# Fitting a minibinder to a Lit family protein

The site on this target, a phage exclusion protein of the Lit family from Enterobacteriaceae, is mostly helical and mixes greasy side chains with charged ones. How can a 64-residue minibinder complement both? All structures and binding effects here come from computation, and none is measured.

Target sequence: METTDIVRKLFDGVVPERASEIESIANDYDAQFRLIADREGFNLDAGGFSAIQYTSRSMRQMWLFGYAGRQALHCYSSLIVLFKSFGTTLDINEINKIPDQAAEDEAFKSILDAVKDLSTAFHEDDFEWPVAIPDPEKGRPSDSERAAVYDLTCMATAYVFLHELKHVIFSAEGNAPEDPKDEEYLCDQFAKDMMISKIDQYAASSGYPPEKVREGANKFLI

Starting binder: MRNKKEQKKFILMLFLKPFIELYPLFNDDFKGFDEDDIKQLVKIFMEELDDDDDDDEELLREAF

Predicted complex (target, then binder):
């Protein structure tokens, strides 16, 4: 049960107080979190016959997306706020002309290039993990900023799997909403409900007001 | 099964947008960063991820 072990460890880490409940729900609906053979592209979704299928390559892409998100915030956030103070919007083509900005822009683009390279590789083993990005197989980084990226990536990944689990539940019960957008909303609400206590717990351990973290998480989960 | 376009939409909307919304709450360096700023950053990210921006505008409309 190695495939189940990886996703189970994710839930144990992210929502330890509900991991057994989630496993019980999955067992009740014969839902399986199934690692499938390596395939190009991004492959994570509810398949047929109560399976939620994913590739190791896709899990690695989610790690790269987490660090790309951090780099985008680092690279562009101050410029967006600055340009807004002058009544204008940031044009990414114009920021490449700012001398000190070019290196930050290139760092962001290189992470996205890594995602694309991993997506199109013949085999995931042909992909060389970027030296500048923490390797998830080496565990949670020790510095606070990269550890936050690690934690948020884990939370986002767990949310994605919970969202797909609800699709399996709807299919098994035959009671999905008629409108596909309503089904997506309810799958999001299921994932949100399962994770809300972890968001409060994370806010408390980081010293940030739980109300502000919950407000941001509600936007995340919506 | 989602096709590649739908999987991009799923990942960007369920993963990237909320990540960018949550991360600033843990870092004082992002003071003054509001929802319009987040939308602009998500747009930059999506444009760099691939060259087809037609789907990106629809995705942004639905997300914000």
């Amino acid at each position: 049960m190695e495939t189940t072990d990886i996703v189970r460890k994710l839930f144990d880490g992210v929502v330890p107080e509900r991991a057994s409940e989630i496993e019980s729900i999955a067992n009740d609906y014969d839902a399986q979190f199934r690692l499938i053979a390596d395939r190009e592209g991004f492959n994570l979704d509810a398949g047929g016959f109560s399976a939620i299928q994913y590739t190791s390559r896709s899990m690695r892409q989610m790690w790269l997306f987490g660090y790309a998100g951090r780099q985008a915030l680092h690279c562009y956030s101050s410029l967006i706020v600055l340009f807004k103070s002058f009544g204008t919007t940031l044009d990414i083509n114009e920021i490449n002309k700012i001398p000190d900005q070019a290196a930050e822009d290139e760092a962001f683009k290189s992470i996205l290039d890594a995602v694309k390279d991993l997506s199109t590789a013949f085999h995931e083993d042909d992909f060389e993990w970027p030296v500048a990005i923490p390797d998830p197989e080496k565990g949670r980084p020790s510095d606070s900023e990269r550890a936050a990226v690690y934690d948020l990536t884990c939370m986002a990944t767990a949310y994605v799997f919970l969202h797909e689990l609800k699709h399996v539940i709807f299919s098994a019960e035959g009671n999905a909403p008629e409108d596909p957008k309503d089904e997506e909303y309810l799958c999001d609400q299921f994932a949100k409900d399962m994770m809300i206590s972890k968001i409060d717990q994370y806010a408390a351990s980081s010293g940030y007001p739980p109300e502000k973290v919950r407000e941001g998480a509600n936007k995340f989960l919506i | 099964m989602r096709n590649k376009k739908e999987q991009k939409k799923f990942i960007l909307m369920l993963f990237l947008k909320p990540f960018i919304e949550l991360y600033p709450l843990f870092n004082d360096d992002f003071k003054g960063f509001d929802e319009d700023d987040i939308k602009q950053l998500v747009k930059i990210f999506m444009e760099e991820l691939d060259d087809d921006d037609d789907d990106d505008e629809e995705l942004l409309r639905e997300a914000f």

Each step makes its substitutions in the binder that is the running best.

## Step 1

Problem: Do Ile20 to Val and Glu21 to Gln, both in helix 1, sacrifice binding strength?

Solution: No, predicted strength is about preserved. Val20 rests on target Leu73, which Ile20 only grazes, while Gln21, like Glu21, just brushes target Phe220. The interface changes little, and the starting design stays the running best.

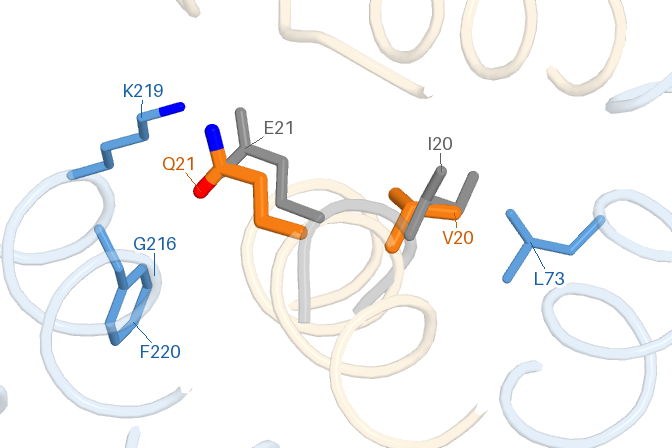
Ile20 to Val and Glu21 to Gln near target Leu73 and Phe220, with old side chains gray, new ones orange and target residues blue. In every panel, a dashed line is a polar contact in that particular model; the discussion ignores those that don't recur across predictions.

## Step 2

Problem: With Ile11 to Leu, Phe15 to Lys and Phe30 to His, would the binder hold the target more firmly?

Solution: No, far less firmly in the prediction, and all three are dropped. In helix 1, Ile11 touches target Phe65, and Phe15 nestles among target Met62, Phe65, Gly66, Thr153 and Ala156. Loop residue Phe30 covers target Leu73 and Ser77. The variant has no reliable placement. Burying a lysine's charge is a plausible cause, but no substitution is isolated.

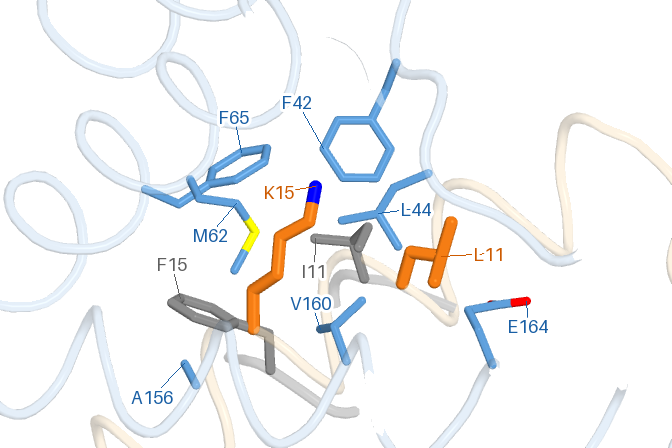
Phe15 to Lys and Ile11 to Leu with target Met62, Phe65, Ala156 and Val160.

## Step 3

Problem: How does Leu49 to Met, in helix 2, change affinity?

Solution: It probably leaves it unchanged, by prediction. Methionine is also nonpolar and keeps leucine's contact with target Phe65, although binder Glu48 loses a backbone hydrogen bond to target Lys116. Leu49 stays.

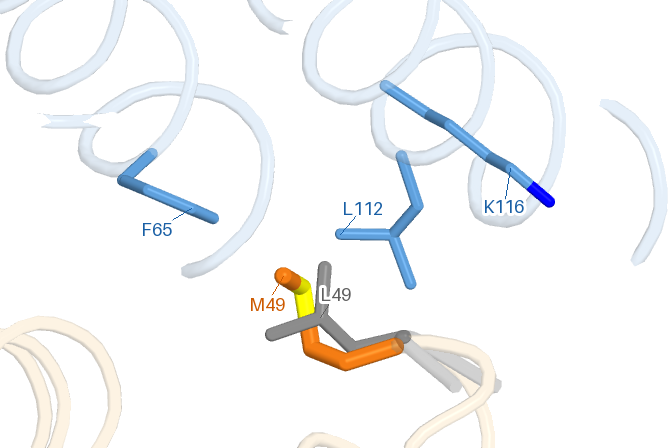
Leu49 to Met beside target Phe65, Leu112 and Lys116.

## Step 4

Problem: Gain, loss or no change from Phe26 to Ser and Leu49 to Pro?

Solution: A large predicted loss, so neither is kept. Phe26, in helix 1, lies against target Leu152, Tyr202, Tyr208 and Val213, and Leu49 against target Phe65. The model cannot confidently place the variant. Serine may leave a cavity and proline may distort helix 2, and either could be responsible.

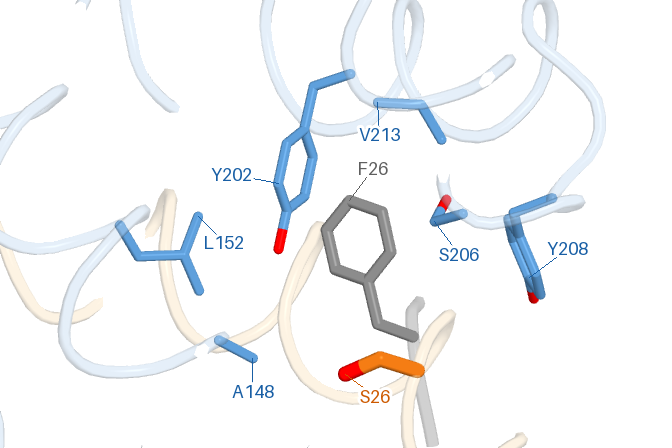
Phe26 to Ser, overlaid on the earlier pose, with target Leu152, Tyr202, Tyr208 and Val213.

## Step 5

Problem: Is there any binding benefit from Phe15 to Met and Leu41 to Met?

Solution: None. The pair is a predicted liability and is discarded. Phe15 fills its pocket by target Phe65, while Leu41, in helix 2, meets target Ala72, Leu73, Tyr76 and Ile80. The variant's position is uncertain. Since methionine is greasy too, shape probably matters at one or both sites.

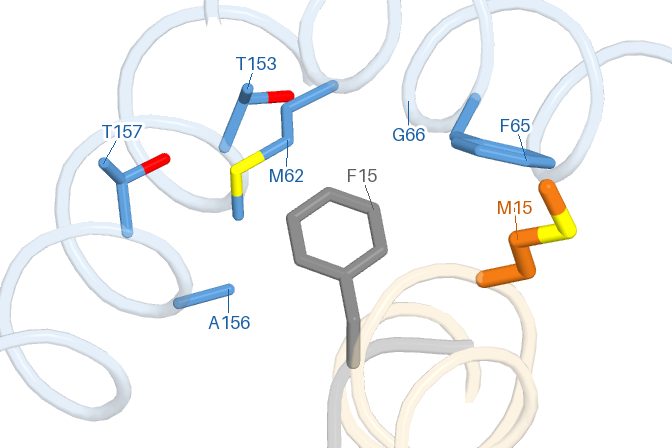
Phe15 to Met, overlaid on the earlier pose, with target Met62, Phe65 and Ala156.

## Step 6

Problem: Does Leu49 to Gln sacrifice binding strength?

Solution: Yes, a great deal of predicted strength, and Leu49 remains. Leucine leans on target Phe65, whereas the glutamine variant finds no dependable fit. Similarly sized methionine is tolerated here, so the polar amide is the likely trouble.

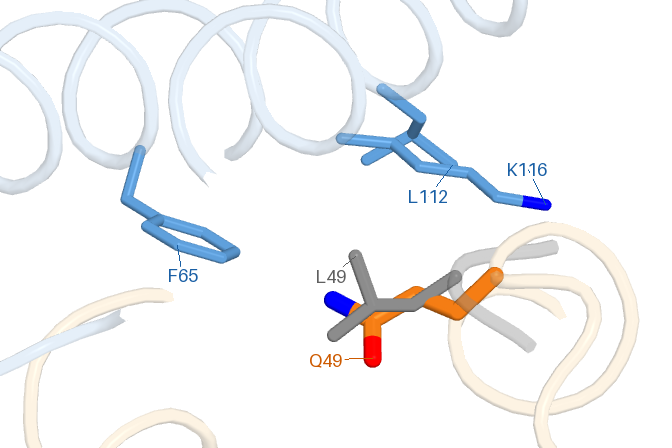
Leu49 to Gln near target Phe65, Leu112 and Lys116.

## Step 7

Problem: With Ile44 to Val and Glu48 to Ile, both in helix 2, would the binder hold on more firmly?

Solution: No, its modelled grip is weaker, and both are set aside. Ile44 contacts target Tyr76, Leu90 and Ile92. Glu48 lies along target Ile92, Phe108 and Lys109. The new contacts cannot be trusted, but valine has less reach, and isoleucine removes a negative charge near target lysines. Either might hurt.

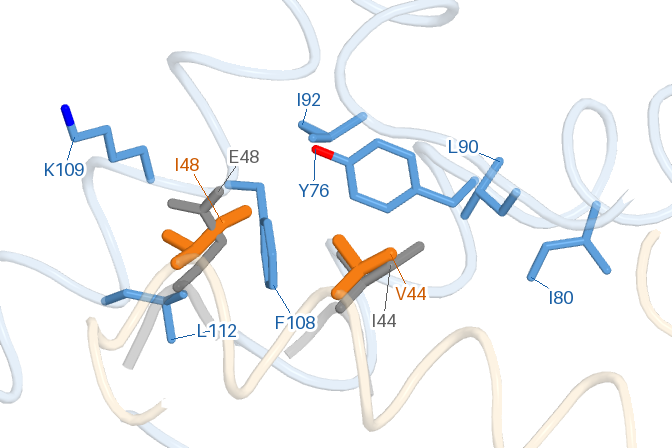
Glu48 to Ile and Ile44 to Val with target Tyr76, Leu90, Ile92 and Lys109.

## Step 8

Problem: How do Lys8 to Gln, Asn27 to Asp and Gly32 to Tyr change affinity?

Solution: They raise predicted affinity greatly, making a new running best. In helix 1, Lys8 has no lasting contact, but Gln8 rests on target Phe42 and hydrogen-bonds to its backbone. In the loop, Asp27 skims target His74 and Tyr208, where Asn27 has no steady partner. Tyr32 gives up glycine's faint contact with target Lys84.

Nearby, binder Gln7 loses its own bond to target Phe42, and binder Ile11 shifts from target Phe65 to Glu164. Gln8 offers the most visible explanation, but the credit belongs to the trio.

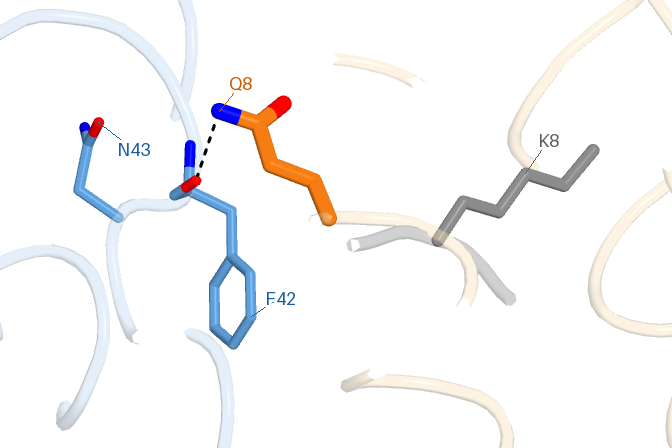
Lys8 to Gln beside target Phe42 and Asn43.

## Step 9

Problem: Gain, loss or no change from Asp27 to Ile?

Solution: A large computed loss, with no trustworthy pose, so Asp27 stays. Its light contacts with target His74 and Tyr208 do not explain this. Perhaps the loop needs a small polar residue, such as aspartate or asparagine, to hold its shape.

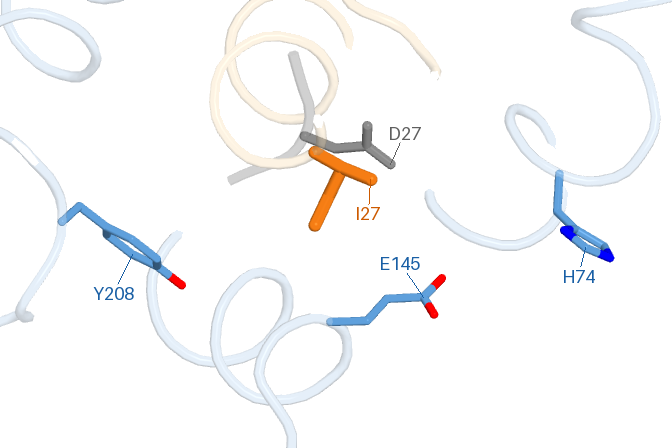
Asp27 to Ile near target His74, Glu145 and Tyr208.

## Step 10

Problem: Is there any binding benefit from Leu41 to Lys?

Solution: None. It is a severe predicted liability and is dropped. Leucine sits among target Ala72, Leu73, Tyr76 and Ile80, while the lysine variant cannot be placed reliably. This nonpolar patch probably offers nothing to repay stripping water from a charge.

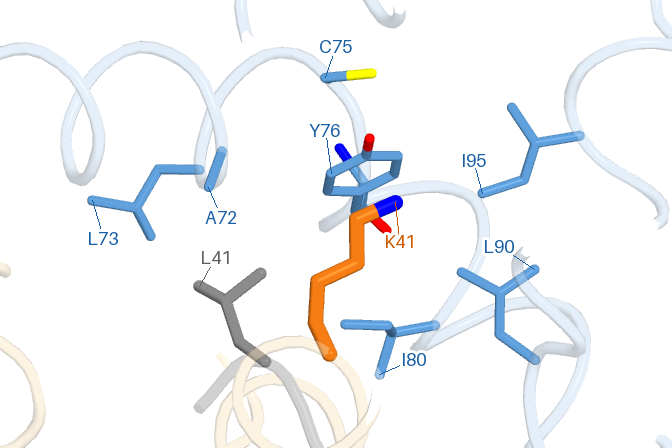
Leu41 to Lys, overlaid on the earlier pose, with target Ala72, Leu73, Tyr76 and Ile80.

## Step 11

Problem: Does Ile20 to Phe sacrifice binding strength?

Solution: No, predicted strength improves, and Phe20 joins the running best. Isoleucine only grazes target Leu73, but the ring covers both Leu73 and Gly69. Glycine has no side chain, so it likely leaves room that phenylalanine can fill and the earlier valine cannot. The gain comes despite binder Leu14 losing target Tyr159 and binder Phe15 losing target Thr157.

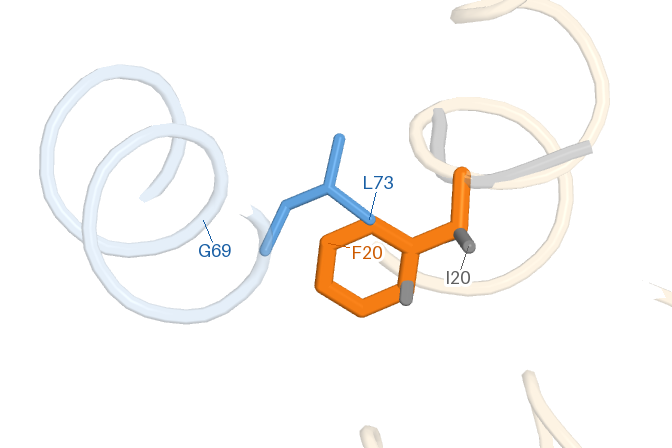
Ile20 to Phe with target Gly69 and Leu73.

## Step 12

Problem: With Phe10 to Leu, in helix 1, would the binder hold on more firmly?

Solution: No, about as firmly as before, the model predicts. Phenylalanine touches target Glu184, whereas leucine has no steady partner, and binder Arg2 loses its salt bridge to that glutamate. These contacts seem to contribute little. Phe10 is retained.

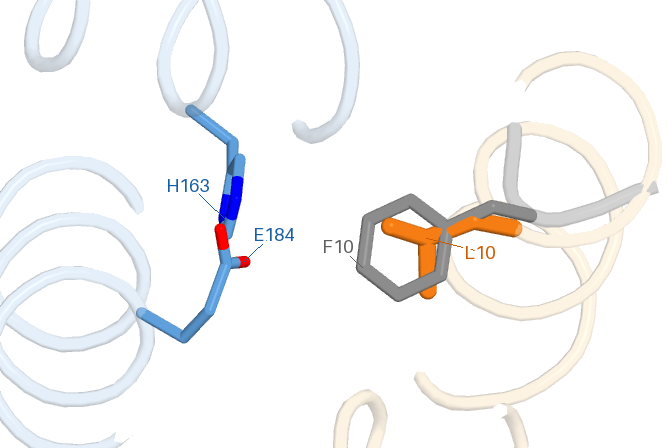
Phe10 to Leu near target His163 and Glu184.

## Step 13

Problem: How do Gln8 to Ile and Leu12 to Met, both in helix 1, change affinity?

Solution: They probably lower it, by prediction, and neither is kept. Met12 touches target Phe65 just as Leu12 does. Ile8 still meets target Phe42, but its side chain cannot hydrogen-bond to the backbone there. Losing that bond may explain the decline, though binder Lys17 also loses a salt bridge to target Asp188, and Met12 could contribute.

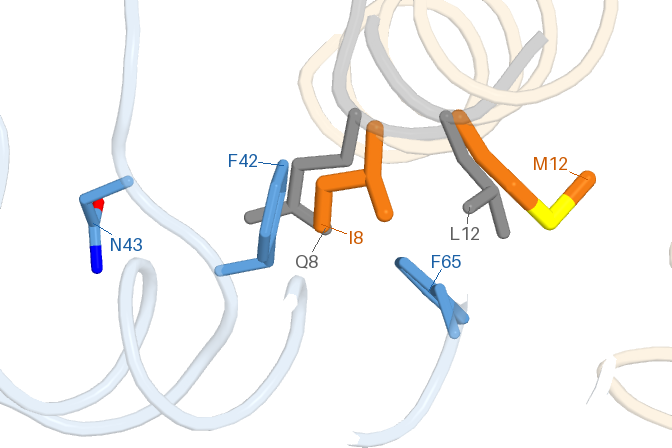
Gln8 to Ile and Leu12 to Met with target Phe42, Asn43 and Phe65.

## Step 14

Problem: Gain, loss or no change from Phe10 to Met and Phe15 to Gln?

Solution: A large predicted loss, leaving the running best unchanged. Met10 lets go of target Glu184. Gln15 touches target Met62 and hydrogen-bonds to its backbone, but abandons target Phe65, Gly66, Thr153 and Ala156. Since position 10 tolerates leucine, the underfilled pocket at 15 is the likelier cause.

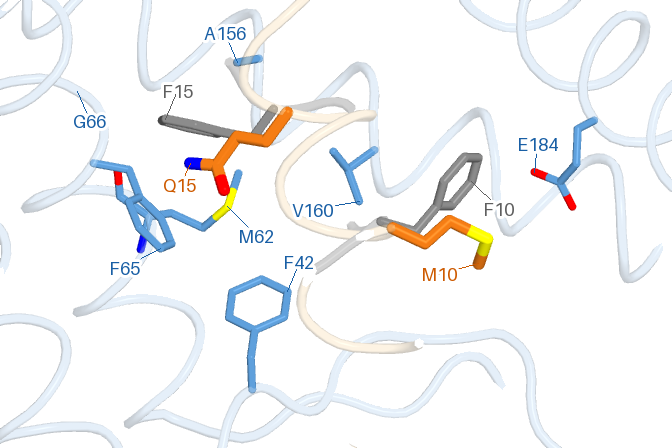
Phe15 to Gln and Phe10 to Met with target Met62, Phe65, Ala156 and Glu184.

## Step 15

Problem: Is there any binding benefit from Phe45 to Tyr and Glu62 to Leu?

Solution: Yes, a predicted benefit, and both are carried forward. In helix 2, Tyr45 keeps phenylalanine's contacts with target Phe65, Ala68, Gly69, Phe108 and Leu112, and adds a hydrogen bond to the Phe65 backbone. In helix 3, Glu62 brushes the like-charged target Glu184, whereas Leu62 settles on target Pro180 and Lys181. Binder Arg61 also gains a backbone hydrogen bond to that lysine. Either substitution, or both, may supply the benefit.

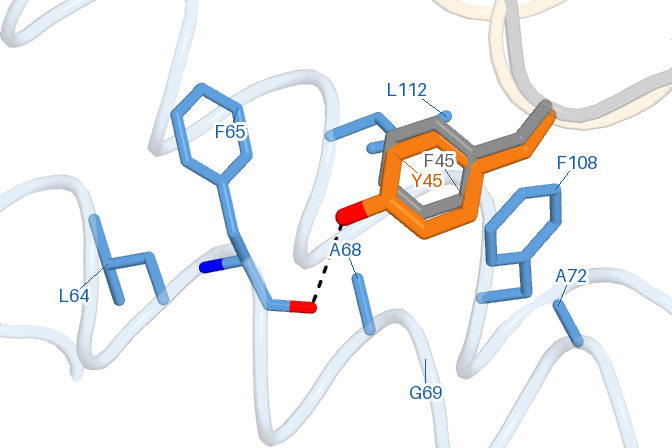
Phe45 to Tyr with target Phe65, Ala68, Gly69, Phe108 and Leu112.

## What this target wants

The overall best design carries the substitutions of steps 8, 11 and 15. It is predicted to bind far better than the start, with a confidently modelled interface.

Final binder: MRNKKEQQKFILMLFLKPFFELYPLFDDDFKYFDEDDIKQLVKIYMEELDDDDDDDEELLRLAF

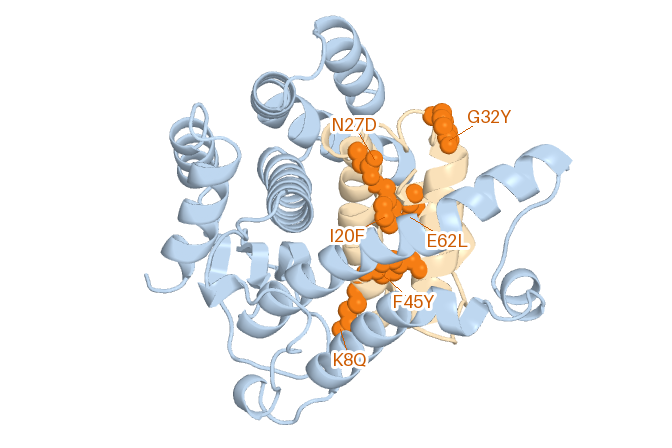
The final complex, with the target pale blue, the binder pale orange and side chains that differ from the start as orange spheres.

The predictions favor a nonpolar core on two binder helices. Helix 1 supplies aromatic rings: Phe15 by target Phe65, Phe20 over target Gly69 and Leu73, and Phe26 by target Leu152 and Tyr202. Helix 2 supplies Leu41 and Ile44 against target Tyr76 and Ile80, a ring at 45, and leucine or methionine at 49.

Hydrogen bonds to the target backbone appear useful when they accompany packing, as with binder Gln8 and Tyr45, though neither is tested alone. Binder Leu62 adds a nonpolar contact at the edge, and positions 10 and 21 look more forgiving.

The predictions disfavor a charge at binder position 41, a polar amide at 49 and isoleucine in place of Asp27. Every variant that replaces binder Phe15 also fares worse, always alongside other substitutions, so that ring is best left in place.